# A minibinder against a bacterial ASCH domain

The target is a bacterial ASCH domain-containing protein, and the sequence shown may be a single domain of it.

Target sequence: MRAISLWQPWASAMAFGHKTIETRSWSTDYRGPLAIHAAKRWTGEERRLSACFAEWFGAPELLTPPRGCIVAVLELYGCESTESLETIATKEQLLGDYGEGRFAWRTRNLLKLPDPIAYRGAQGFFRVPDSLLNEAIGR

The binder is a helical miniprotein of 94 residues.

Starting sequence: DKFKKIVKEAYNIIERLANKFGKGSKDDKKKMEKVIKYSEKKLKEIANSDATSRDLFLVLFSDDFFNEFRKYMSRSQALKILKELIYFFPFLKQ

This is the structural model for those sequences.
């Protein structure tokens, strides 16, 4: 399965379903299953933002979010320029970067992993064995 | 008391950035004065209620609050103010 990596708290914002649009500087023609990886990065800034998101979402588990892990699987079903978007909820706009020349990756069919899977991330798309994900989701 | 201080600091952030955006012309200044007055009214209502810090957070990041700002400023300006509030909200609670 293809995967992308996000910094916390945005990885958990996706895994809890508060963030359904990922904004990137690059577009993709890929459509289909996508694993969401939470990066290991954990500076004071990410810690402060995670505390803010914990309050915003009513989710105290965001105070100590998973890092260096696969946290969810979903479906990437659209990719469009952020400049072409006319109506996006304020919550989504605050959870991404909707600047010029960026792309909105639309997702649906979220399945949060009950137990995050320790896994090394990479930049851009990377691969996670389907067998690893099938076992975690109880298939 | 501590909550009223948090509300005041949220207002100060809004006022500071709105005043920056209003430096370009008299029309921009008038628009930002309307945003500042709206924000003062909403935040004064919250400060004089039994609202919690979570209630303040939910108001500041509501569609209604954003849409009111959008009457007078660009999307990027409105988001800059709201993202500033998000980034400093944990510090405001301390």
């Amino acid at each position: 399965m293809r995967a992308i990596s996000l910094w916390q708290p945005w990885a958990s914002a996706m895994a809890f379903g508060h963030k359904t649009i990922e904004t990137r500087s690059w577009s993709t023609d890929y459509r289909g299953p996508l694993a969401i990886h939470a990066a290991k990065r954990w500076t004071g800034e990410e810690r402060r933002l995670s505390a803010c998101f914990a309050e915003w979402f009513g989710a105290p588990e965001l105070l100590t979010p998973p890092r260096g892990c696969i946290v969810a699987v979903l479906e990437l079903y659209g990719c469009e320029s952020t400049e072409s978007l006319e109506t996006i909820a304020t919550k989504e706009q605050l959870l991404g970067d909707y600047g010029e020349g960026r792309f909105a990756w639309r997702t649906r069919n979220l399945l949060k992993l009950p137990d995050p899977i320790a896994y090394r991330g990479a930049q851009g798309f990377f691969r996670v064995p389907d067998s690893l994900l099938n076992e975690a989701i109880g298939r | 008391d501590k909550f009223k201080k948090i509300v005041k600091e949220a207002y100060n952030i809004i006022e500071r950035l709105a005043n920056k955006f209003g430096k370009g012309s008299k029309d921009d200044k008038k628009k930002m004065e309307k945003v500042i007055k709206y924000s003062e009214k909403k935040l004064k209502e919250i400060a004089n209620s039994d609202a919690t810090s979570r209630d303040l957070f939910l108001v500041l990041f509501s569609d209604d609050f954003f849409n009111e700002f959008r009457k007078y400023m660009s999307r990027s300006q409105a988001l800059k103010i709201l993202k500033e509030l998000i980034y400093f909200f944990p510090f405001l609670k301390q």

The site spans two stretches of the target. One is helical and presents hydrophobic L49, C52, F53 and W56 alongside charged R48 and E55. The other includes T90, Q93 and L94 on a helix and G96 in the following loop. The binder faces them with helices 3, 4 and 5.

All structures here are computed, and every gain or loss in binding is a prediction that no experiment has checked. Each candidate is made from the running best, initially the starting design, and compared with it. Mutations always refer to the binder.

## Contacts across the site

L82W, in helix 5, makes the modelled interaction much weaker. The original leucine rests against target L94, whereas the tryptophan candidate cannot be placed reliably on the target. A likely explanation is that the large indole ring does not fit a space suited to leucine.

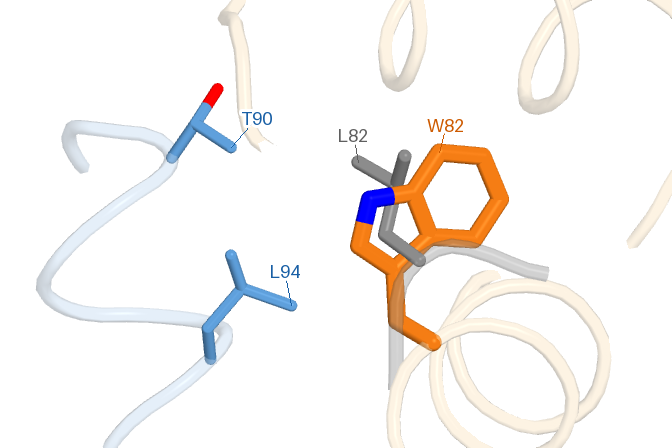
L82W near target T90 and L94, with the old side chain in gray, the new one in orange and target residues in blue. Dashes in these pictures mark polar contacts in a single prediction; the text counts only contacts that most of the models share.

With R54L, in helix 3, the modelled interaction becomes far weaker. Binder R54 donates a hydrogen bond to the backbone of target E55, which a leucine side chain cannot do. The candidate has no dependable bound structure, so that bond is only the inferred cause of the loss.

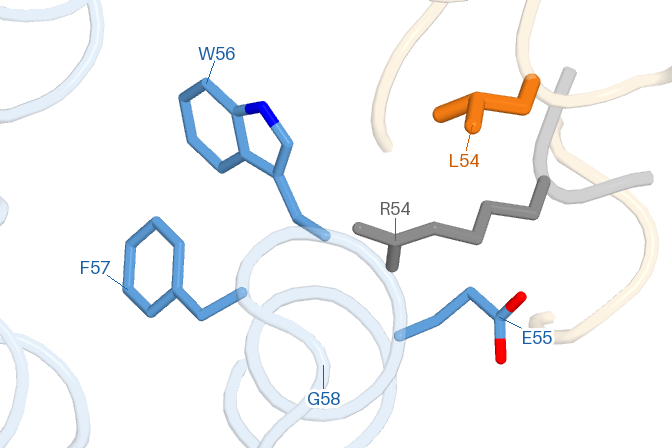
R54L beside target E55, W56, F57 and G58.

F66L, in helix 4, weakens the modelled interaction. The phenylalanine lies against target T90 and Q93, and with leucine the binder's placement becomes uncertain. Both side chains are hydrophobic, which suggests that the reach or flat face of the ring matters here.

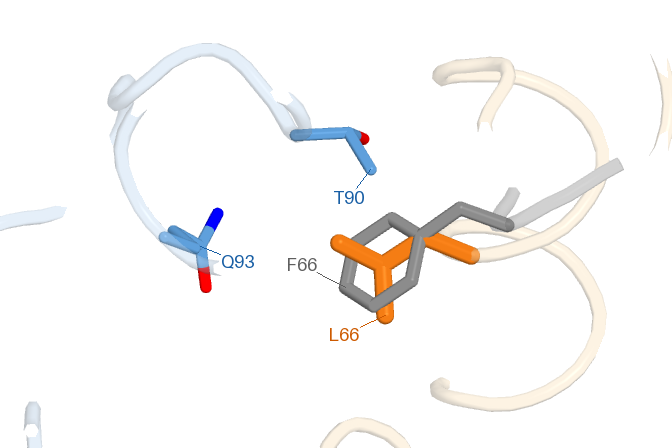
F66L with target T90 and Q93.

The double mutation R54M/L82S gives a much weaker modelled interaction. Methionine cannot reproduce the arginine's hydrogen bond to the target E55 backbone, and serine offers little nonpolar surface to target L94. Either loss could be responsible, since the mutations come together and yield no trustworthy complex.

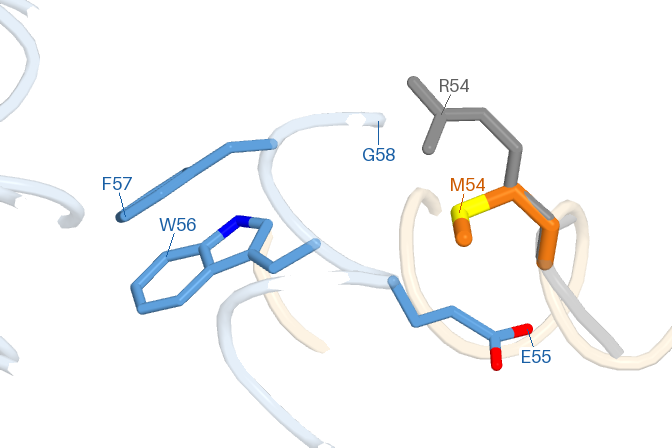
R54M near target E55, W56, F57 and G58, with the candidate laid onto the earlier design's pose.

F57R/L58Y, in helix 3, leaves the modelled interaction about the same. Binder F57 sits against target C52 and W56, while the arginine instead meets target E55 and forms a salt bridge. Neither residue at binder position 58 keeps a steady contact. The charge pair may offset the lost hydrophobic packing, but the mutations are not carried forward.

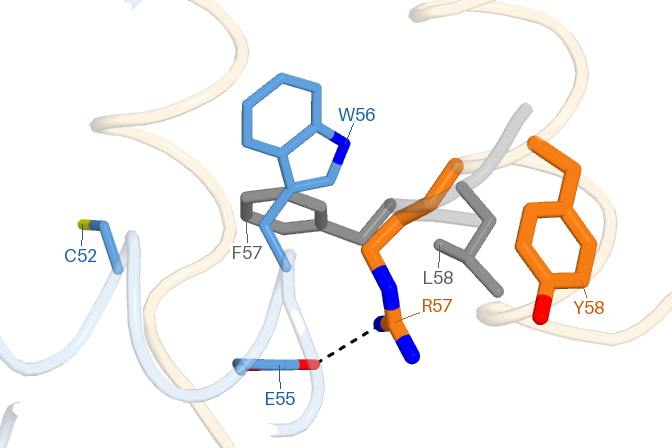
F57R/L58Y with target C52, E55 and W56.

The modelled interaction gets weaker with R75N, in helix 5. The arginine only grazes target T82, L85, Q93 and Y98, so its contacts hardly explain the loss, and the candidate's bound position is unclear. Perhaps asparagine is too short to reach this region. The starting design remains the running best.

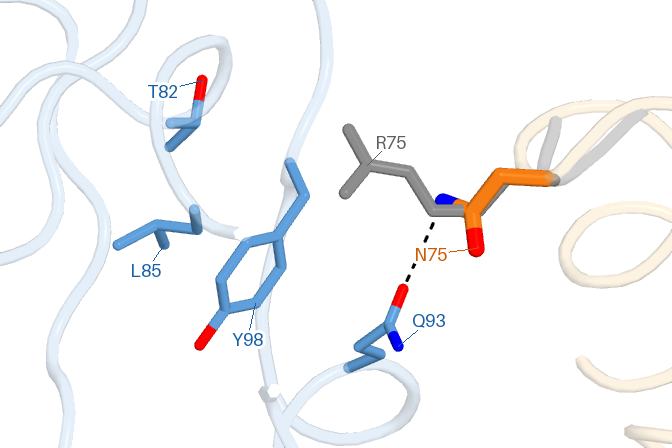
R75N among target T82, L85, Q93 and Y98.

## Around target E55, T90 and Q93

S53L, in helix 3, makes the modelled interaction much stronger. Serine scarcely reaches target E55, but leucine settles against it, plausibly using the nonpolar stem of the glutamate. Next door, binder R54 gains a hydrogen bond to the backbone of target W56 and contact with G58. Binder P90 also reaches target R48, while binder K93 loses its packing against E55. The benefit may therefore extend beyond the leucine itself. This candidate becomes the running best.

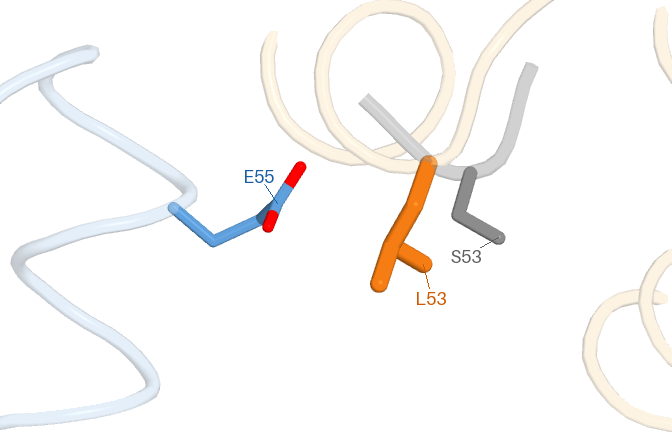
S53L beside target E55.

D63E, in helix 4, yields a weaker modelled interaction. The aspartate forms hydrogen bonds with the backbone and side chain of target T90. Glutamate keeps them and adds packing against target A89 and T90, so the contacts do not account for the result. The longer side chain may pay a price in strain or lost flexibility. Binder D63 stays.

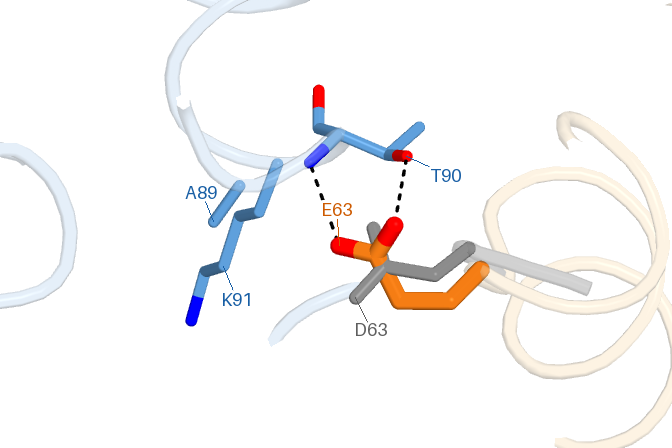
D63E with target A89, T90 and K91.

Combining F57M/F66Y strengthens the modelled interaction. The methionine retains contact with target E55 and W56 but gives up C52. The tyrosine keeps an aromatic ring against target T90 and forms a hydrogen bond with Q93, whose amide is a natural partner for a hydroxyl group. Binder R54 also regains its bond to the target E55 backbone. Neither mutation can be credited alone, and both enter the running best.

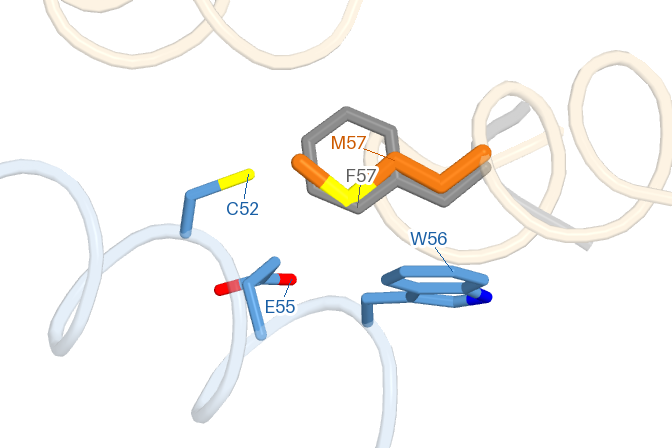
F57M with target C52, E55 and W56.

Under R54W/L79K, the modelled interaction weakens sharply. In the running best, binder R54 bonds to the backbone of target E55 and W56 and lies against E55 and G58, while binder L79 in helix 5 leans on target Q93. No convincing complex emerges for the candidate. The loss agrees with the other replacements of R54, although the new lysine may contribute.

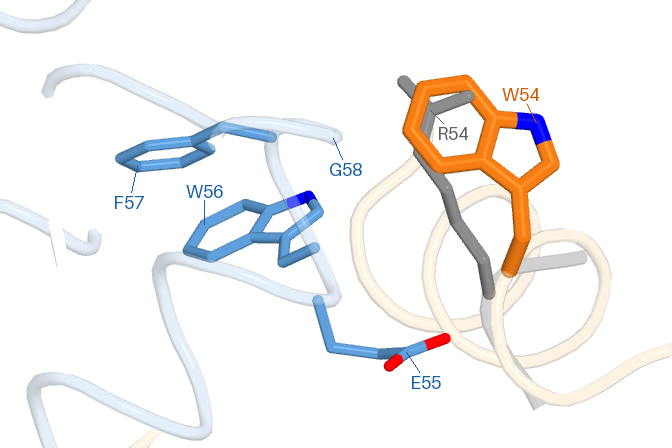
R54W near target E55, W56, F57 and G58, with the candidate superimposed on the earlier design's pose.

## The C-terminal part of helix 5 and the interface rim

F89L, in helix 5, has little effect on the modelled interaction. The phenylalanine only brushes target C52, and leucine makes no lasting contact. Binder I86 loses contact with target W56, as does binder P90 with target R48, at no evident cost. The running best is unchanged.

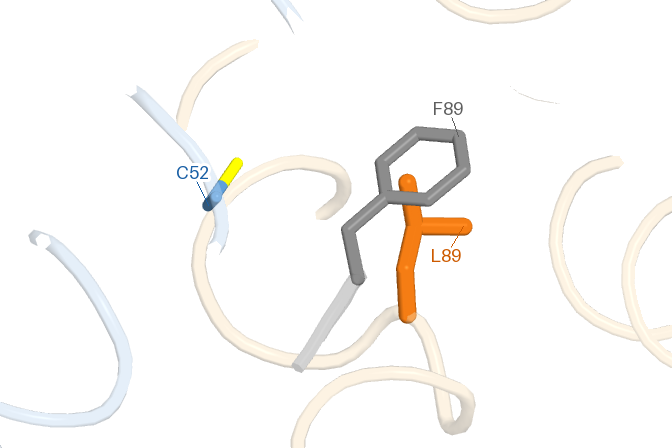
F89L near target C52.

The modelled interaction grows stronger with P90A, in helix 5. Proline touches target R48 and C52, whereas alanine sits against R48 and L49. Binder Y87 now packs against target E45 and forms a hydrogen bond with it. Meanwhile, binder L53, R54 and R75 lose their packing against target E55, G58 and Y98, respectively. Alanine is small and restores a backbone NH, which may let the helix seat itself more favorably. P90A is carried forward.

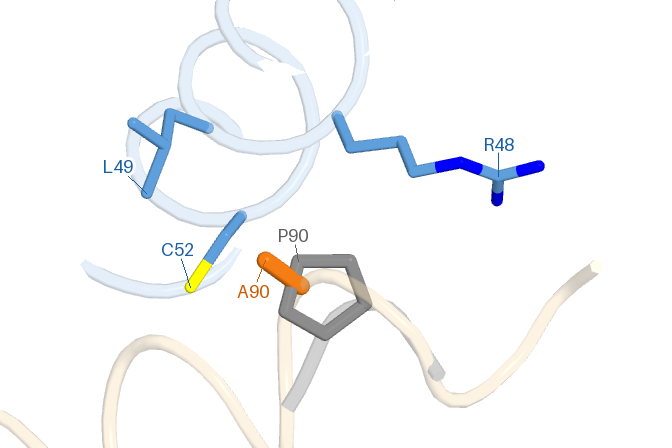
P90A with target R48, L49 and C52.

S62H, in the loop between helices 3 and 4, leaves the modelled interaction essentially level. Serine and histidine both merely skim target T90, suggesting that this position adds little with either side chain. The serine is retained.

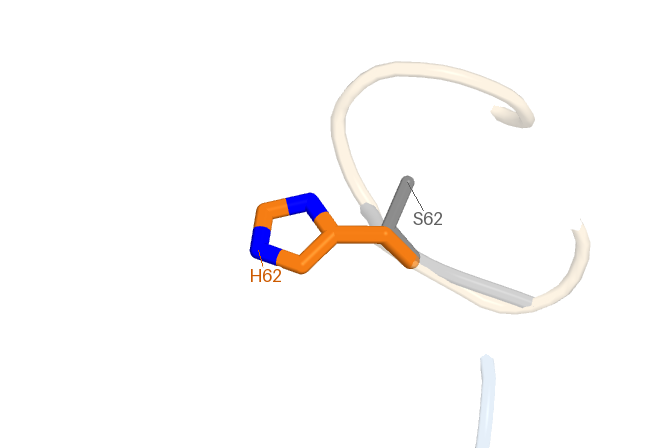
S62H, with no target residue close enough to be drawn.

Y87V/K93W produces no clear change in the modelled interaction. Valine gives up the tyrosine's hydrogen bond to target E45 and its packing against E45 and L49. In the binder's terminal loop, K93 has no stable contact at this stage, but tryptophan lies against target A51, C52 and E55 and bonds through its own backbone to target R47. Binder R75 also regains contact with target Y98. Gains and losses may cancel, and the pair is not kept.

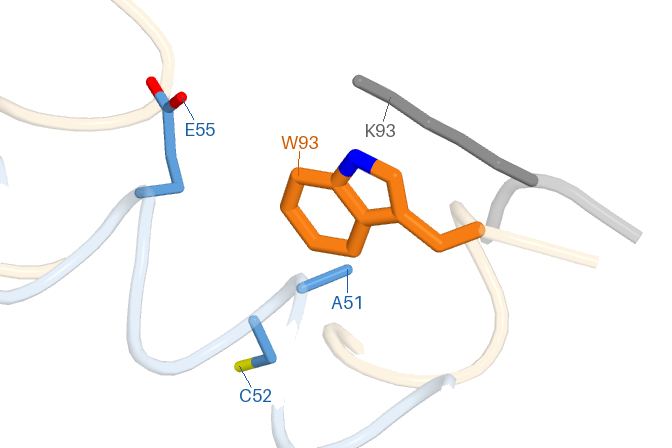
K93W with target A51, C52 and E55.

A90L makes the modelled interaction far weaker. Leucine keeps the alanine's contacts with target R48 and L49 and adds C52, and binder K93 gains a salt bridge with target E55. However, binder Y87 loses its hold on target E45 and L49. The bulkier side chain probably props this part of helix 5 away from the target, so that added local contact comes at a neighbor's expense. Alanine stays.

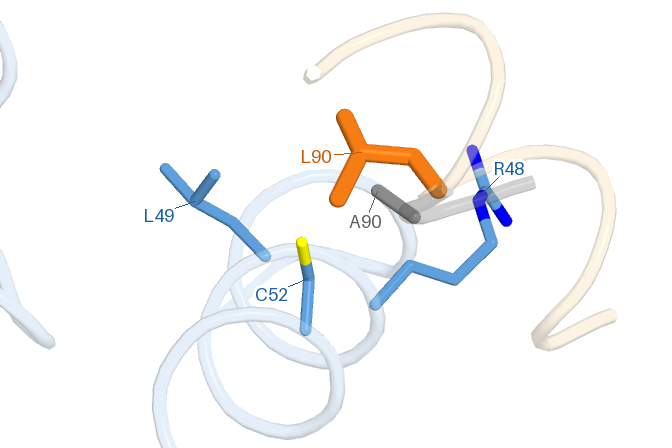
A90L with target R48, L49 and C52.

With R70M, in helix 4, the modelled interaction holds about steady. Neither side chain consistently touches the target, which probably explains why removing the charge matters so little. Binder R75 picks up contact with target Y98, but the mutation is not adopted.

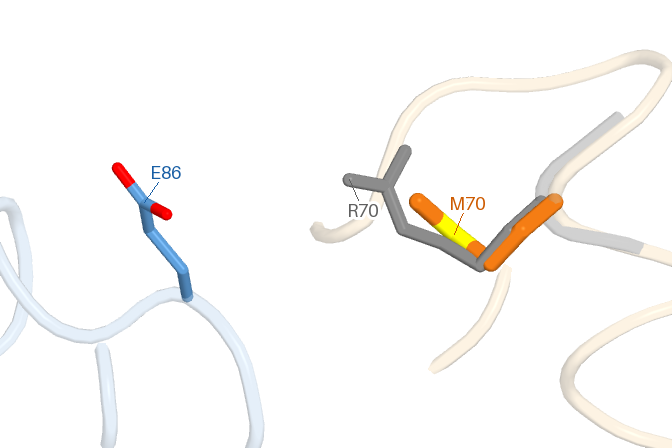
R70M with target E86.

L58I/Q94D leaves the modelled interaction much as it was. Leucine and isoleucine at binder position 58 both make only glancing contact with target W56. At the binder's C terminus, glutamine brushes target R48, and aspartate forms no persistent contact despite its complementary charge. Neither mutation is kept.

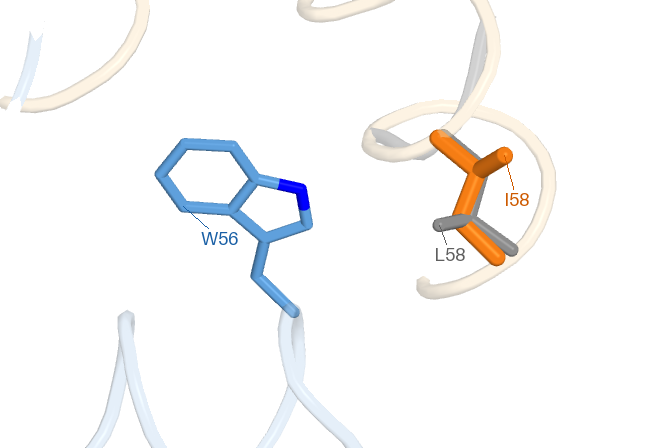
L58I near target W56.

## The whole interface

The best design overall carries S53L/F57M/F66Y/P90A. Its modelled interaction is much stronger than that of the starting design, and its interface is predicted with confidence.

Final sequence: DKFKKIVKEAYNIIERLANKFGKGSKDDKKKMEKVIKYSEKKLKEIANSDATLRDLMLVLFSDDFYNEFRKYMSRSQALKILKELIYFFAFLKQ

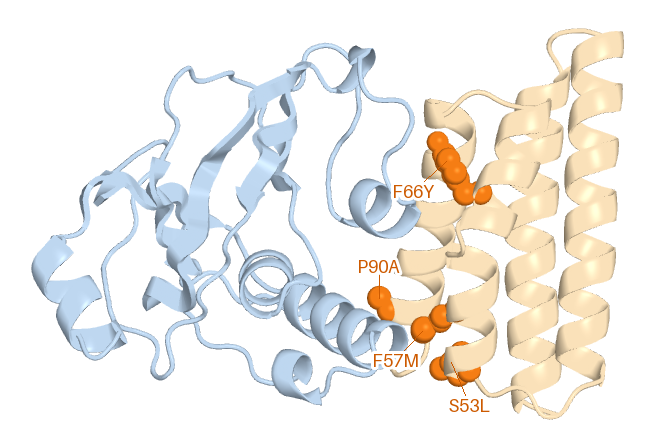
The final complex, with the target in pale blue, the binder in pale orange and side chains that differ from the start as orange spheres.

The predictions favor a hydrophobic center bordered by hydrogen bonds. Binder F61, L82, I86 and K83 gather around target L94, while binder M57 and F61 cover target W56. Binder L79 and F91 extend the packing to target Q93 and R48, respectively. Of these, F61, K83, I86 and F91 are never varied, so their roles rest on the computed structure alone.

Many of the hydrogen bonds go to the target's backbone. Binder R54 reaches it at E55, W56 and F57, binder R75 at T82, L85 and Y98, binder D63 at T90, and binder K83 at G96. The predictions prefer arginine at binder positions 54 and 75, and the shorter acid at 63. They also favor leucine over serine at 53, methionine at 57 together with tyrosine at 66, and a small alanine at 90, which appears to let binder Y87 reach target E45.

The changes to avoid, by the same predictions, are replacing R54, shortening R75, lengthening D63, removing the ring at 66, and adding bulk with tryptophan at 82 or leucine at 90. The substitutions tried at binder positions 58, 62, 70, 89 and 94, which touch the target lightly or not at all, make little difference to predicted binding.